A tryptophan on a strand near the N-terminus marked this binding site, which also took in neighbouring loops and helical residues, several of them acidic. The target was a DUF1488 family protein from an unclassified Burkholderia, possibly one domain of it, and the binder was a nanobody. None of these nanobodies was made or assayed, so every structure and outcome is a prediction.

Target sequence: MDRSSLVWAGVPHSSDGVVFQIQVGRGLQRFHIPRSILERAFDLERLASDARQIECFYEHLAPILAVARKARSIAKADTVSLKVADFVRTGSAWTGQDSWVVTR

Starting nanobody: QVQLVESGGGLVQAGGSLRLSCAASGFTFSDAIMHWYRQAPGKEREWVAAIIIISGSTHYADSVKGRFTISRDNAKNTVYLQMNSLKPEDTAVYYCNVQIDLRSLDPDGYWGQGTQVTVSA

The predicted pose of the binder on its target:
């Protein structure tokens, strides 16, 4: 269900991560996941091609969409940029009770 | 010029199978990301599956995972959607879509004309 809401994804500025849109309720919301997050949270290799950035995005689509939906509820922008802190909490190894993350 | 031609749609009973094809031309197939979308009457178009042609990696919407398989034949520049265990809620027009330029965020990129899939109870 979460992955079915994806509308489009691309790398509009080469080597600067993935910009994507999802269907949210009655409308669309655009997001940006910076390359640095793909590298730090999802093990994207350094100097990865634009195609590899997209592939990494799809490989981790479920956690990315979950963070994006939470970020949307807070931000008011045409494109919501995801932040390292949103993923550092999900990628950190500590005792959490979050159902889809390792440490929360 | 980019051309996408879908085929393989039809009427099938619930629990049945269909295989959709999308024959592609007019671009470098190996550089593409190919998608399937579907649109049921009165609903928004929804993403179904993607294949990154150069790596062969495949990705699916949760509603079809385990039942649908996207694949490719690089020699024929063709992408397939094998649909098994079909349900009435899979009834839709299925569209092939190609993303050639990763810089584009235009969901109205290159689309086929669609092929109707109807699953009867």
């Amino acid at each position: 269900m979460d992955r079915s809401s994806l509308v489009w994804a691309g790398v509009p500025h080469s080597s600067d991560g993935v910009v994507f849109q999802i269907q949210v309720g009655r409308g669309l919301q655009r997001f940006h996941i910076p390359r640095s997050i793909l590298e730090r949270a999802f093990d994207l290799e350094r100097l990865a091609s634009d195609a590899r950035q997209i592939e990494c995005f799809y490989e981790h689509l479920a956690p990315i969409l979950a963070v994006a939906r939470k970020a949307r509820s807070i931000a008011k922008a045409d494109t919501v940029s995801l932040k390292v802190a949103d993923f550092v909490r999900t990628g950190s190894a500590w005792t959490g009770q979050d159902s889809w993350v390792v440490t929360r | 010029q980019v051309q996408l031609v879908e085929s393989g749609g039809g009427l099938v009973q619930a629990g049945g199978s269909l295989r959709l094809s999308c024959a592609a031309s007019g671009f470098t197939f190996s550089d593409a990301i190919m998608h399937w979308y579907r649109q049921a009457p009165g609903k928004e178009r929804e993403w179904v599956a993607a294949i990154i042609i150069i790596s062969g990696s495949t990705h699916y919407a949760d509603s079809v995972k385990g039942r649908f398989t996207i694949s490719r034949d690089n020699a024929k520049n063709t992408v397939y959607l094998q649909m098994n265990s079909l349900k009435p809620e899979d009834t839709a027009v299925y569209y092939c879509n190609v993303q050639i330029d990763l810089r584009s965020l235009d969901p109205d990129g290159y689309w086929g004309q669609g092929t109707q899939v109807t699953v009867s109870a």

Numbering runs sequentially along each chain rather than following an antibody scheme. In the starting model, the binder's CDR3 lay along target W8 to P12, while CDR2 faced the helical stretch bearing target E55 and Y58. Each variant was built on the current lead, initially this starting design, and compared with it.

After H59F/S104K, predicted binding moved neither up nor down, and the lead was unchanged. In CDR2, phenylalanine kept the histidine's contacts with target Y58 and E59 and added E55, suggesting that either ring suited this surface. In CDR3, lysine, like serine, only grazed the target.

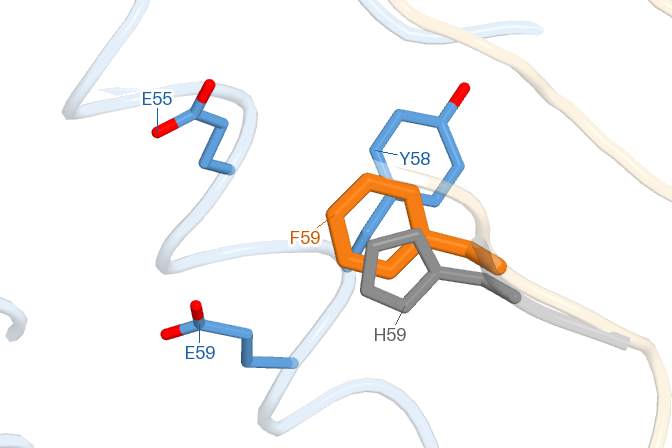
H59F beside target E55, Y58 and E59, with the old side chain gray, the new one orange and target residues blue. These views use one predicted model apiece and draw its polar contacts as dashes; the text counts only contacts that most of the models share.

Q99F/R103G left the nanobody a weaker predicted binder, with no reliable pose. In CDR3, Q99 had hydrogen-bonded to the backbone of target A9, which a phenylalanine side chain cannot do. Glycine also removed the side chain that had rested on target P12.

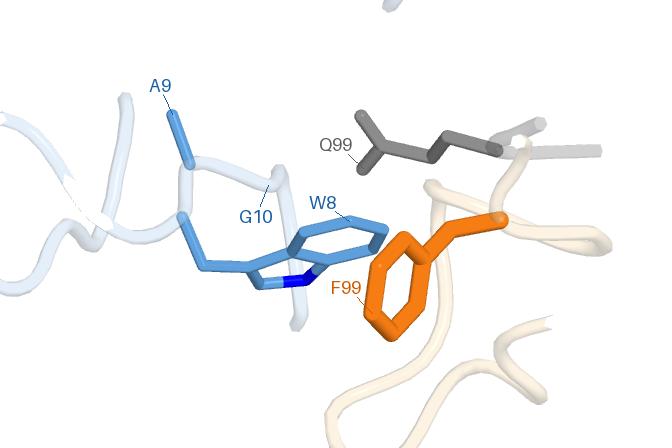
Q99F near target W8, A9 and G10, with the variant laid onto the earlier design's pose.

The R103G/L105P change sharply decreased predicted affinity, and the binder could not be placed with confidence. L105 in CDR3 had packed against target W8, P12 and V19. Proline is shorter and constrains the backbone, whereas glycine loosens it, so both packing and loop shape may have suffered.

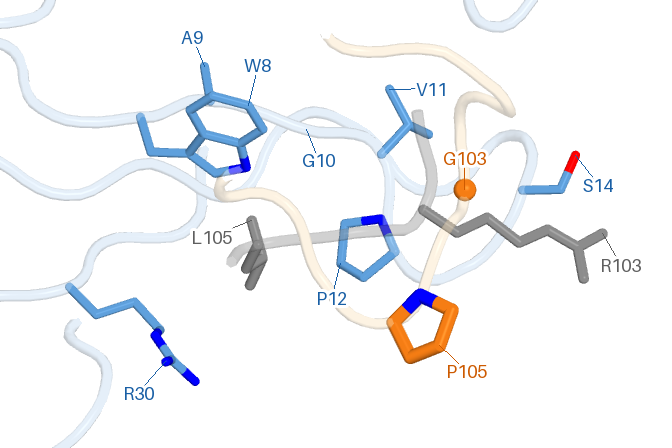
R103G/L105P near target W8 to P12, S14 and R30, superimposed on the earlier design's pose.

With S57D/L105P, the complex was expected to form much less readily, and again no dependable pose emerged. S57 in CDR2 had hydrogen-bonded to target E55, a carboxylate that aspartate would probably repel. With proline also present, its share of the loss was unknown.

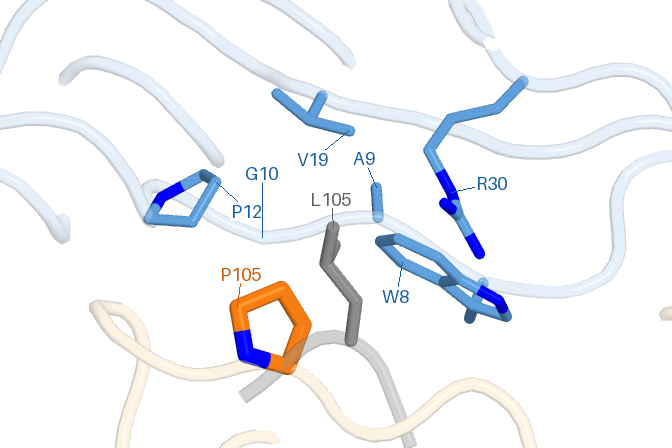
L105P among target W8, A9, G10, P12, V19 and R30.

Against I33R/L105Y, the current lead remained the better predicted binder. I33 in CDR1 had made a nonpolar contact with target I54, a poor setting for arginine's charge, and tyrosine may have been too bulky for the space L105 filled. The variant's pose was too uncertain to check either idea.

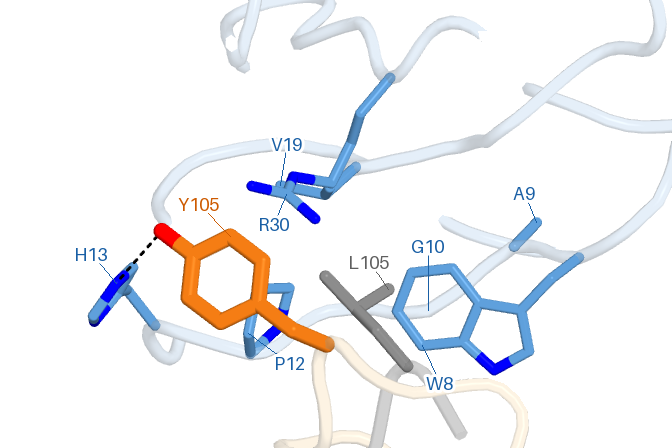
L105Y near target W8, A9, G10, P12, H13, V19 and R30.

Modelled binding moved downward after Q99G/D106Y, leaving no trustworthy pose. D106 in CDR3 had no steady target contact to lose, but glycine removed the side chain at 99. Like the earlier phenylalanine, it could not supply glutamine's hydrogen bond to target A9, a possible common cause.

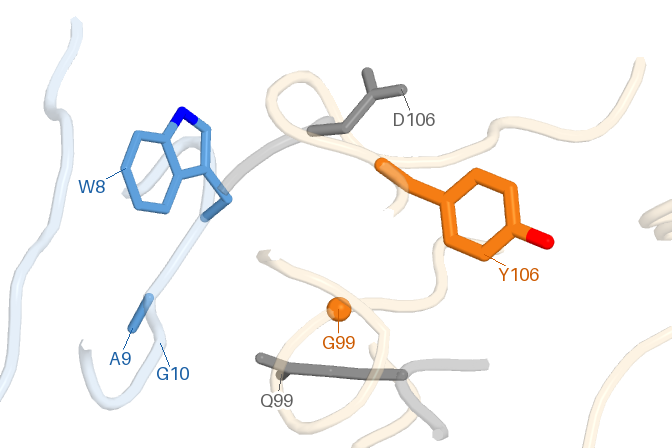
Q99G/D106Y beside target W8, A9 and G10.

L102I/R103H made a stronger predicted binder, which became the current lead. Isoleucine kept the backbone hydrogen bond to target V11 and the contact with D50, but left A51 and I54. Histidine traded arginine's contact with target P12 for packing on V11, H13 and D50, plus a hydrogen bond to D50. A compact polar ring plausibly fitted this spot well, although neither replacement was tried alone.

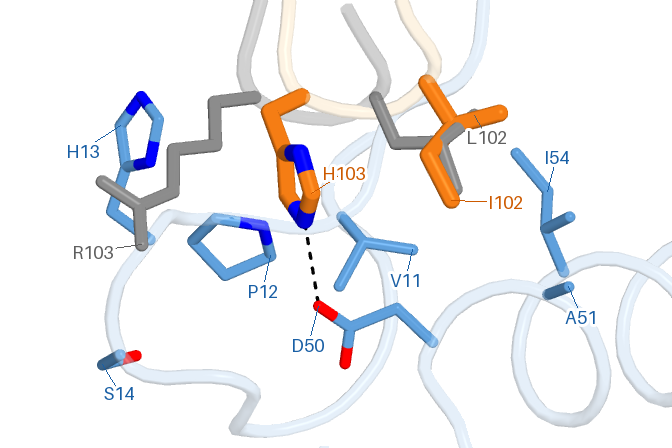
L102I/R103H with target V11 to S14, D50, A51 and I54.

The I33R/S57D change greatly reduced computed affinity and gave no reliable pose. Arginine again replaced the binder's contact with nonpolar target I54. S57 only brushed target E55 in this lead, so repulsion by aspartate seemed a likelier explanation than a lost serine bond.

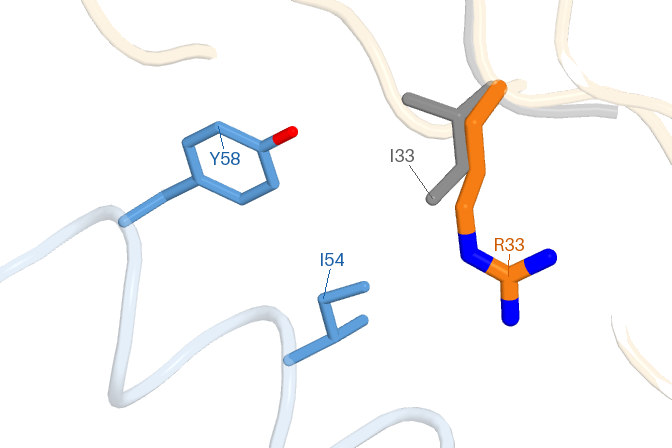
I33R near target I54 and Y58, overlaid on the earlier design's pose.

With I52L/S57N, the complex was predicted to form about as readily, so the lead stayed. In CDR2, leucine kept isoleucine's contact with target E55 but lost I54. Neutral asparagine hydrogen-bonded to target E55 while binder S55 lost its own bond to that residue, perhaps an even exchange.

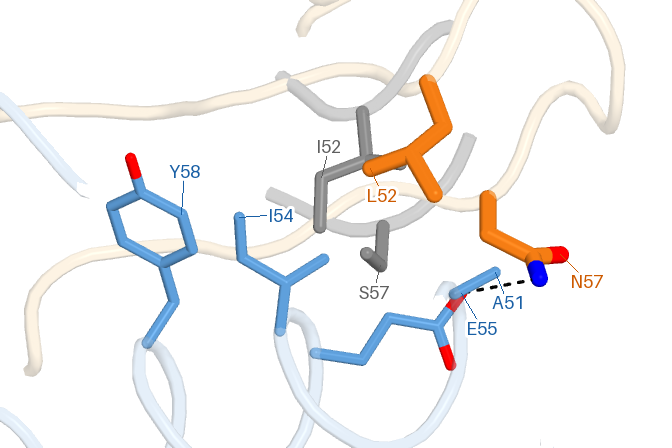
I52L/S57N facing target A51, I54, E55 and Y58.

I52M/D106S outperformed the current lead in the model and took its place. Methionine packed on target E55 and Y58 instead of I54 and E55, and its flexible, sulfur-containing chain may have suited the aromatic ring. Serine, like aspartate, merely skimmed target W8, but it removed a negative charge. Either replacement could have helped.

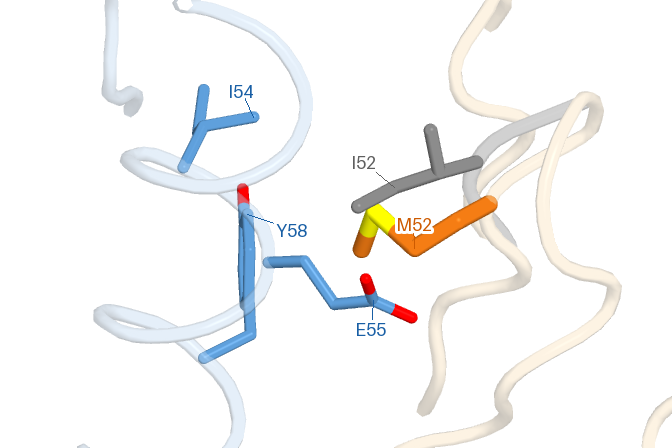
I52M beside target I54, E55 and Y58.

Predicted binding fell steeply after I102Q/L105I. Glutamine preserved the backbone bond to target V11 and the contacts with D50 and I54, losing A51. The larger change was at 105, where leucine had reached target W8, G10, P12 and V19 but isoleucine touched only W8. Branching nearer the backbone probably gave the wrong shape despite similar hydrophobicity.

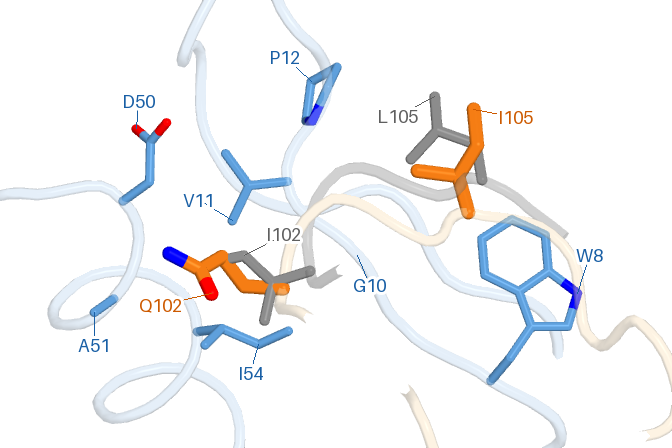
I102Q/L105I with target W8, G10, V11, P12, D50, A51 and I54.

I33L/L105M left the nanobody a poorer predicted binder. Leucine at 33 packed on target Y58 instead of I54. Methionine kept target G10, P12 and V19, added V11 and a backbone hydrogen bond to R30, and lost W8. These contacts did not clearly explain the decline.

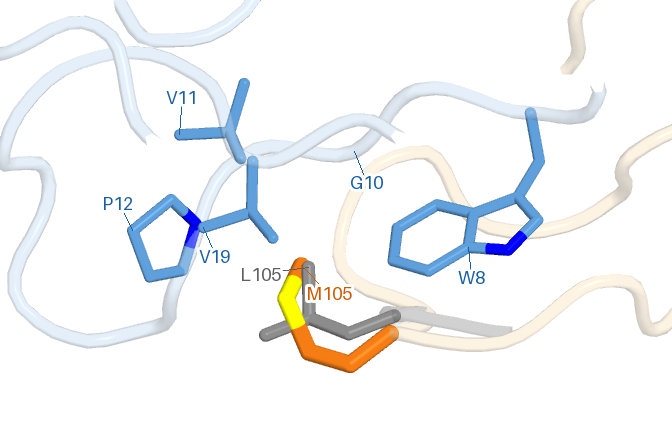
L105M among target W8, G10, V11, P12 and V19.

The H103Y/S106G change did not appreciably alter predicted affinity and was not carried forward. Tyrosine reproduced histidine's packing on target V11, H13 and D50 and its hydrogen bond to D50, suggesting that another ring with a donor group could serve. Glycine, like serine, hardly met target W8.

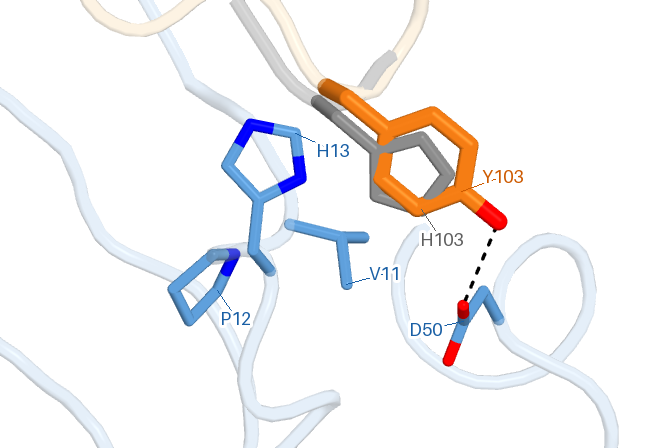
H103Y beside target V11, P12, H13 and D50.

With S57R/H103D, the complex was expected to form far less readily, and its pose was unresolved. Aspartate removed the ring at 103 and probably set a negative charge against target D50. Arginine might have paired with target E55, as serine had through a hydrogen bond, but any benefit was hidden, and its bulk may itself have hurt.

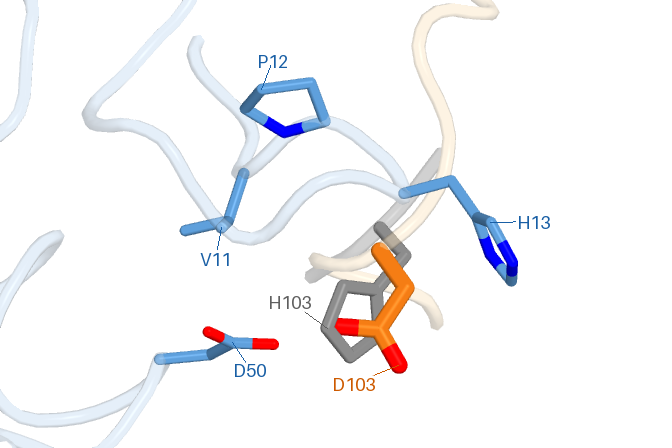
H103D near target V11, P12, H13 and D50.

I53S/I102L surpassed the current lead in predicted binding and replaced it. The restored leucine kept the backbone bond to target V11 and the packing on D50 and A51, but lost I54. Position 53 in CDR2 had no steady contact before or after. Elsewhere, binder Q99 gained packing on target W8 and binder H103 a hydrogen bond to the target's V11 backbone, while some other contacts lapsed, so the benefit may have been indirect.

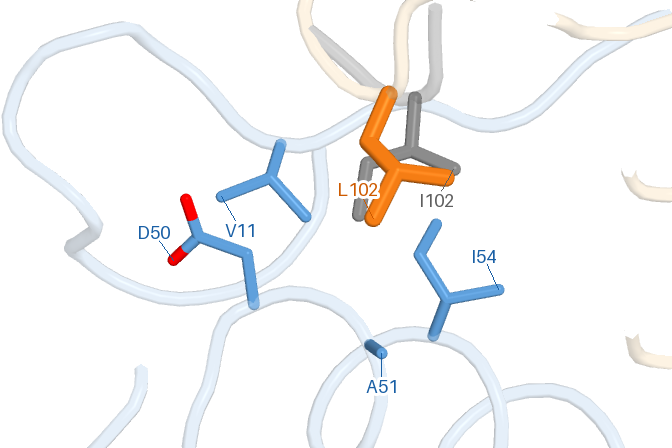
I102L with target V11, D50, A51 and I54.

After S104D/P107G, modelled binding declined. In this lead, S104 made a backbone hydrogen bond to target W8, and P107, also in CDR3, packed on the same residue. Aspartate had no steady contact and glycine barely reached the tryptophan. Binder Q99 also lost its hold on target W8 and A9, suggesting that the loop had loosened.

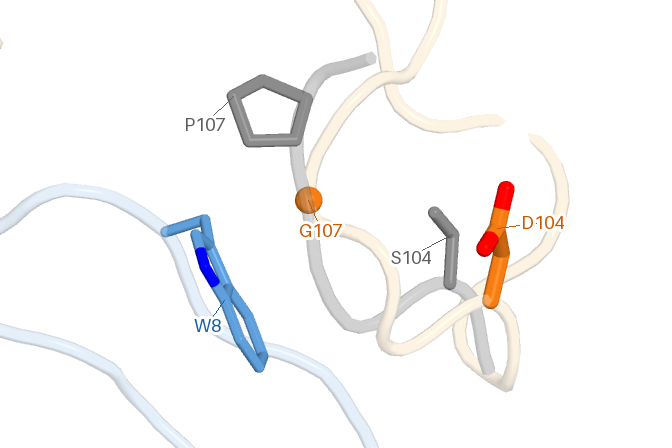
S104D/P107G beside target W8.

H103S/S104I also gave a weaker predicted binder. Isoleucine retained the backbone bond to target W8. Serine at 103 touched only target H13, giving up histidine's packing on V11 and its hydrogen bonds to V11 and D50, probably because it was too short to span them.

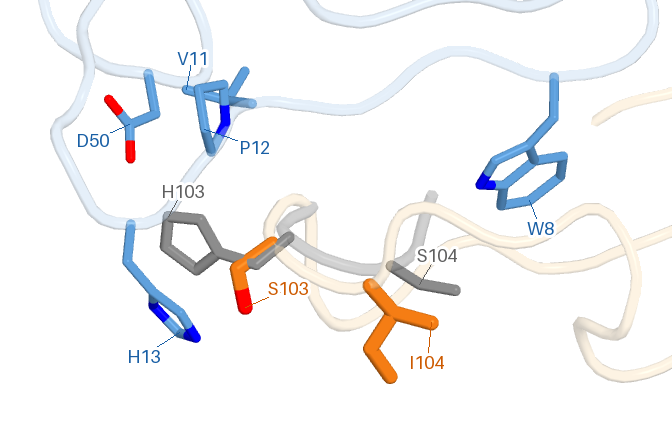
H103S/S104I with target W8, V11, P12, H13 and D50.

The best design overall was therefore the lead established by I53S/I102L, which differed from the start by I52M/I53S/R103H/D106S. Its predicted binding was far better than the starting nanobody's, although the modelled interface carried only moderate confidence.

Final nanobody: QVQLVESGGGLVQAGGSLRLSCAASGFTFSDAIMHWYRQAPGKEREWVAAIMSISGSTHYADSVKGRFTISRDNAKNTVYLQMNSLKPEDTAVYYCNVQIDLHSLSPDGYWGQGTQVTVSA

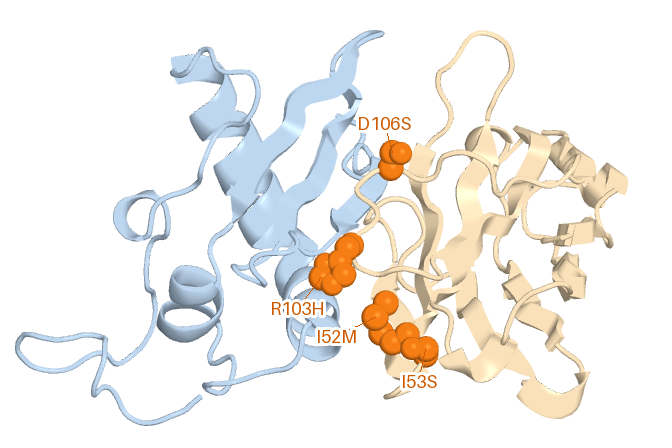
The whole final complex, with the target pale blue, the binder pale orange and side chains that differ from the start as orange spheres.

The predictions favored a CDR3 fitted closely to target W8 through H13. That meant glutamine at binder position 99 to bond with the target's A9 backbone, leucine or isoleucine at 102 with its backbone paired to target V11, and histidine or tyrosine at 103 to bridge target V11, H13 and D50. Leucine at 105 covered target G10 and V19, and proline at 107 rested on target W8.

On the helical side, the predictions favored methionine at binder position 52 against target E55 and Y58, a small neutral hydrogen-bond donor at 57 for target E55, and a ring at 59 over target Y58 and E59. The framework, never varied, added W47 against target L6, Y58 and L61, and Y37 bonded to the target's V7 backbone.

The replacements to avoid were charged residues at 57, small or acidic ones at 103, and any of those tried at 33, 99, 105 or 107. Because all were made in pairs, these were inferences about individual positions. The most consistent concerned L105: every variant that replaced it was predicted to bind less well.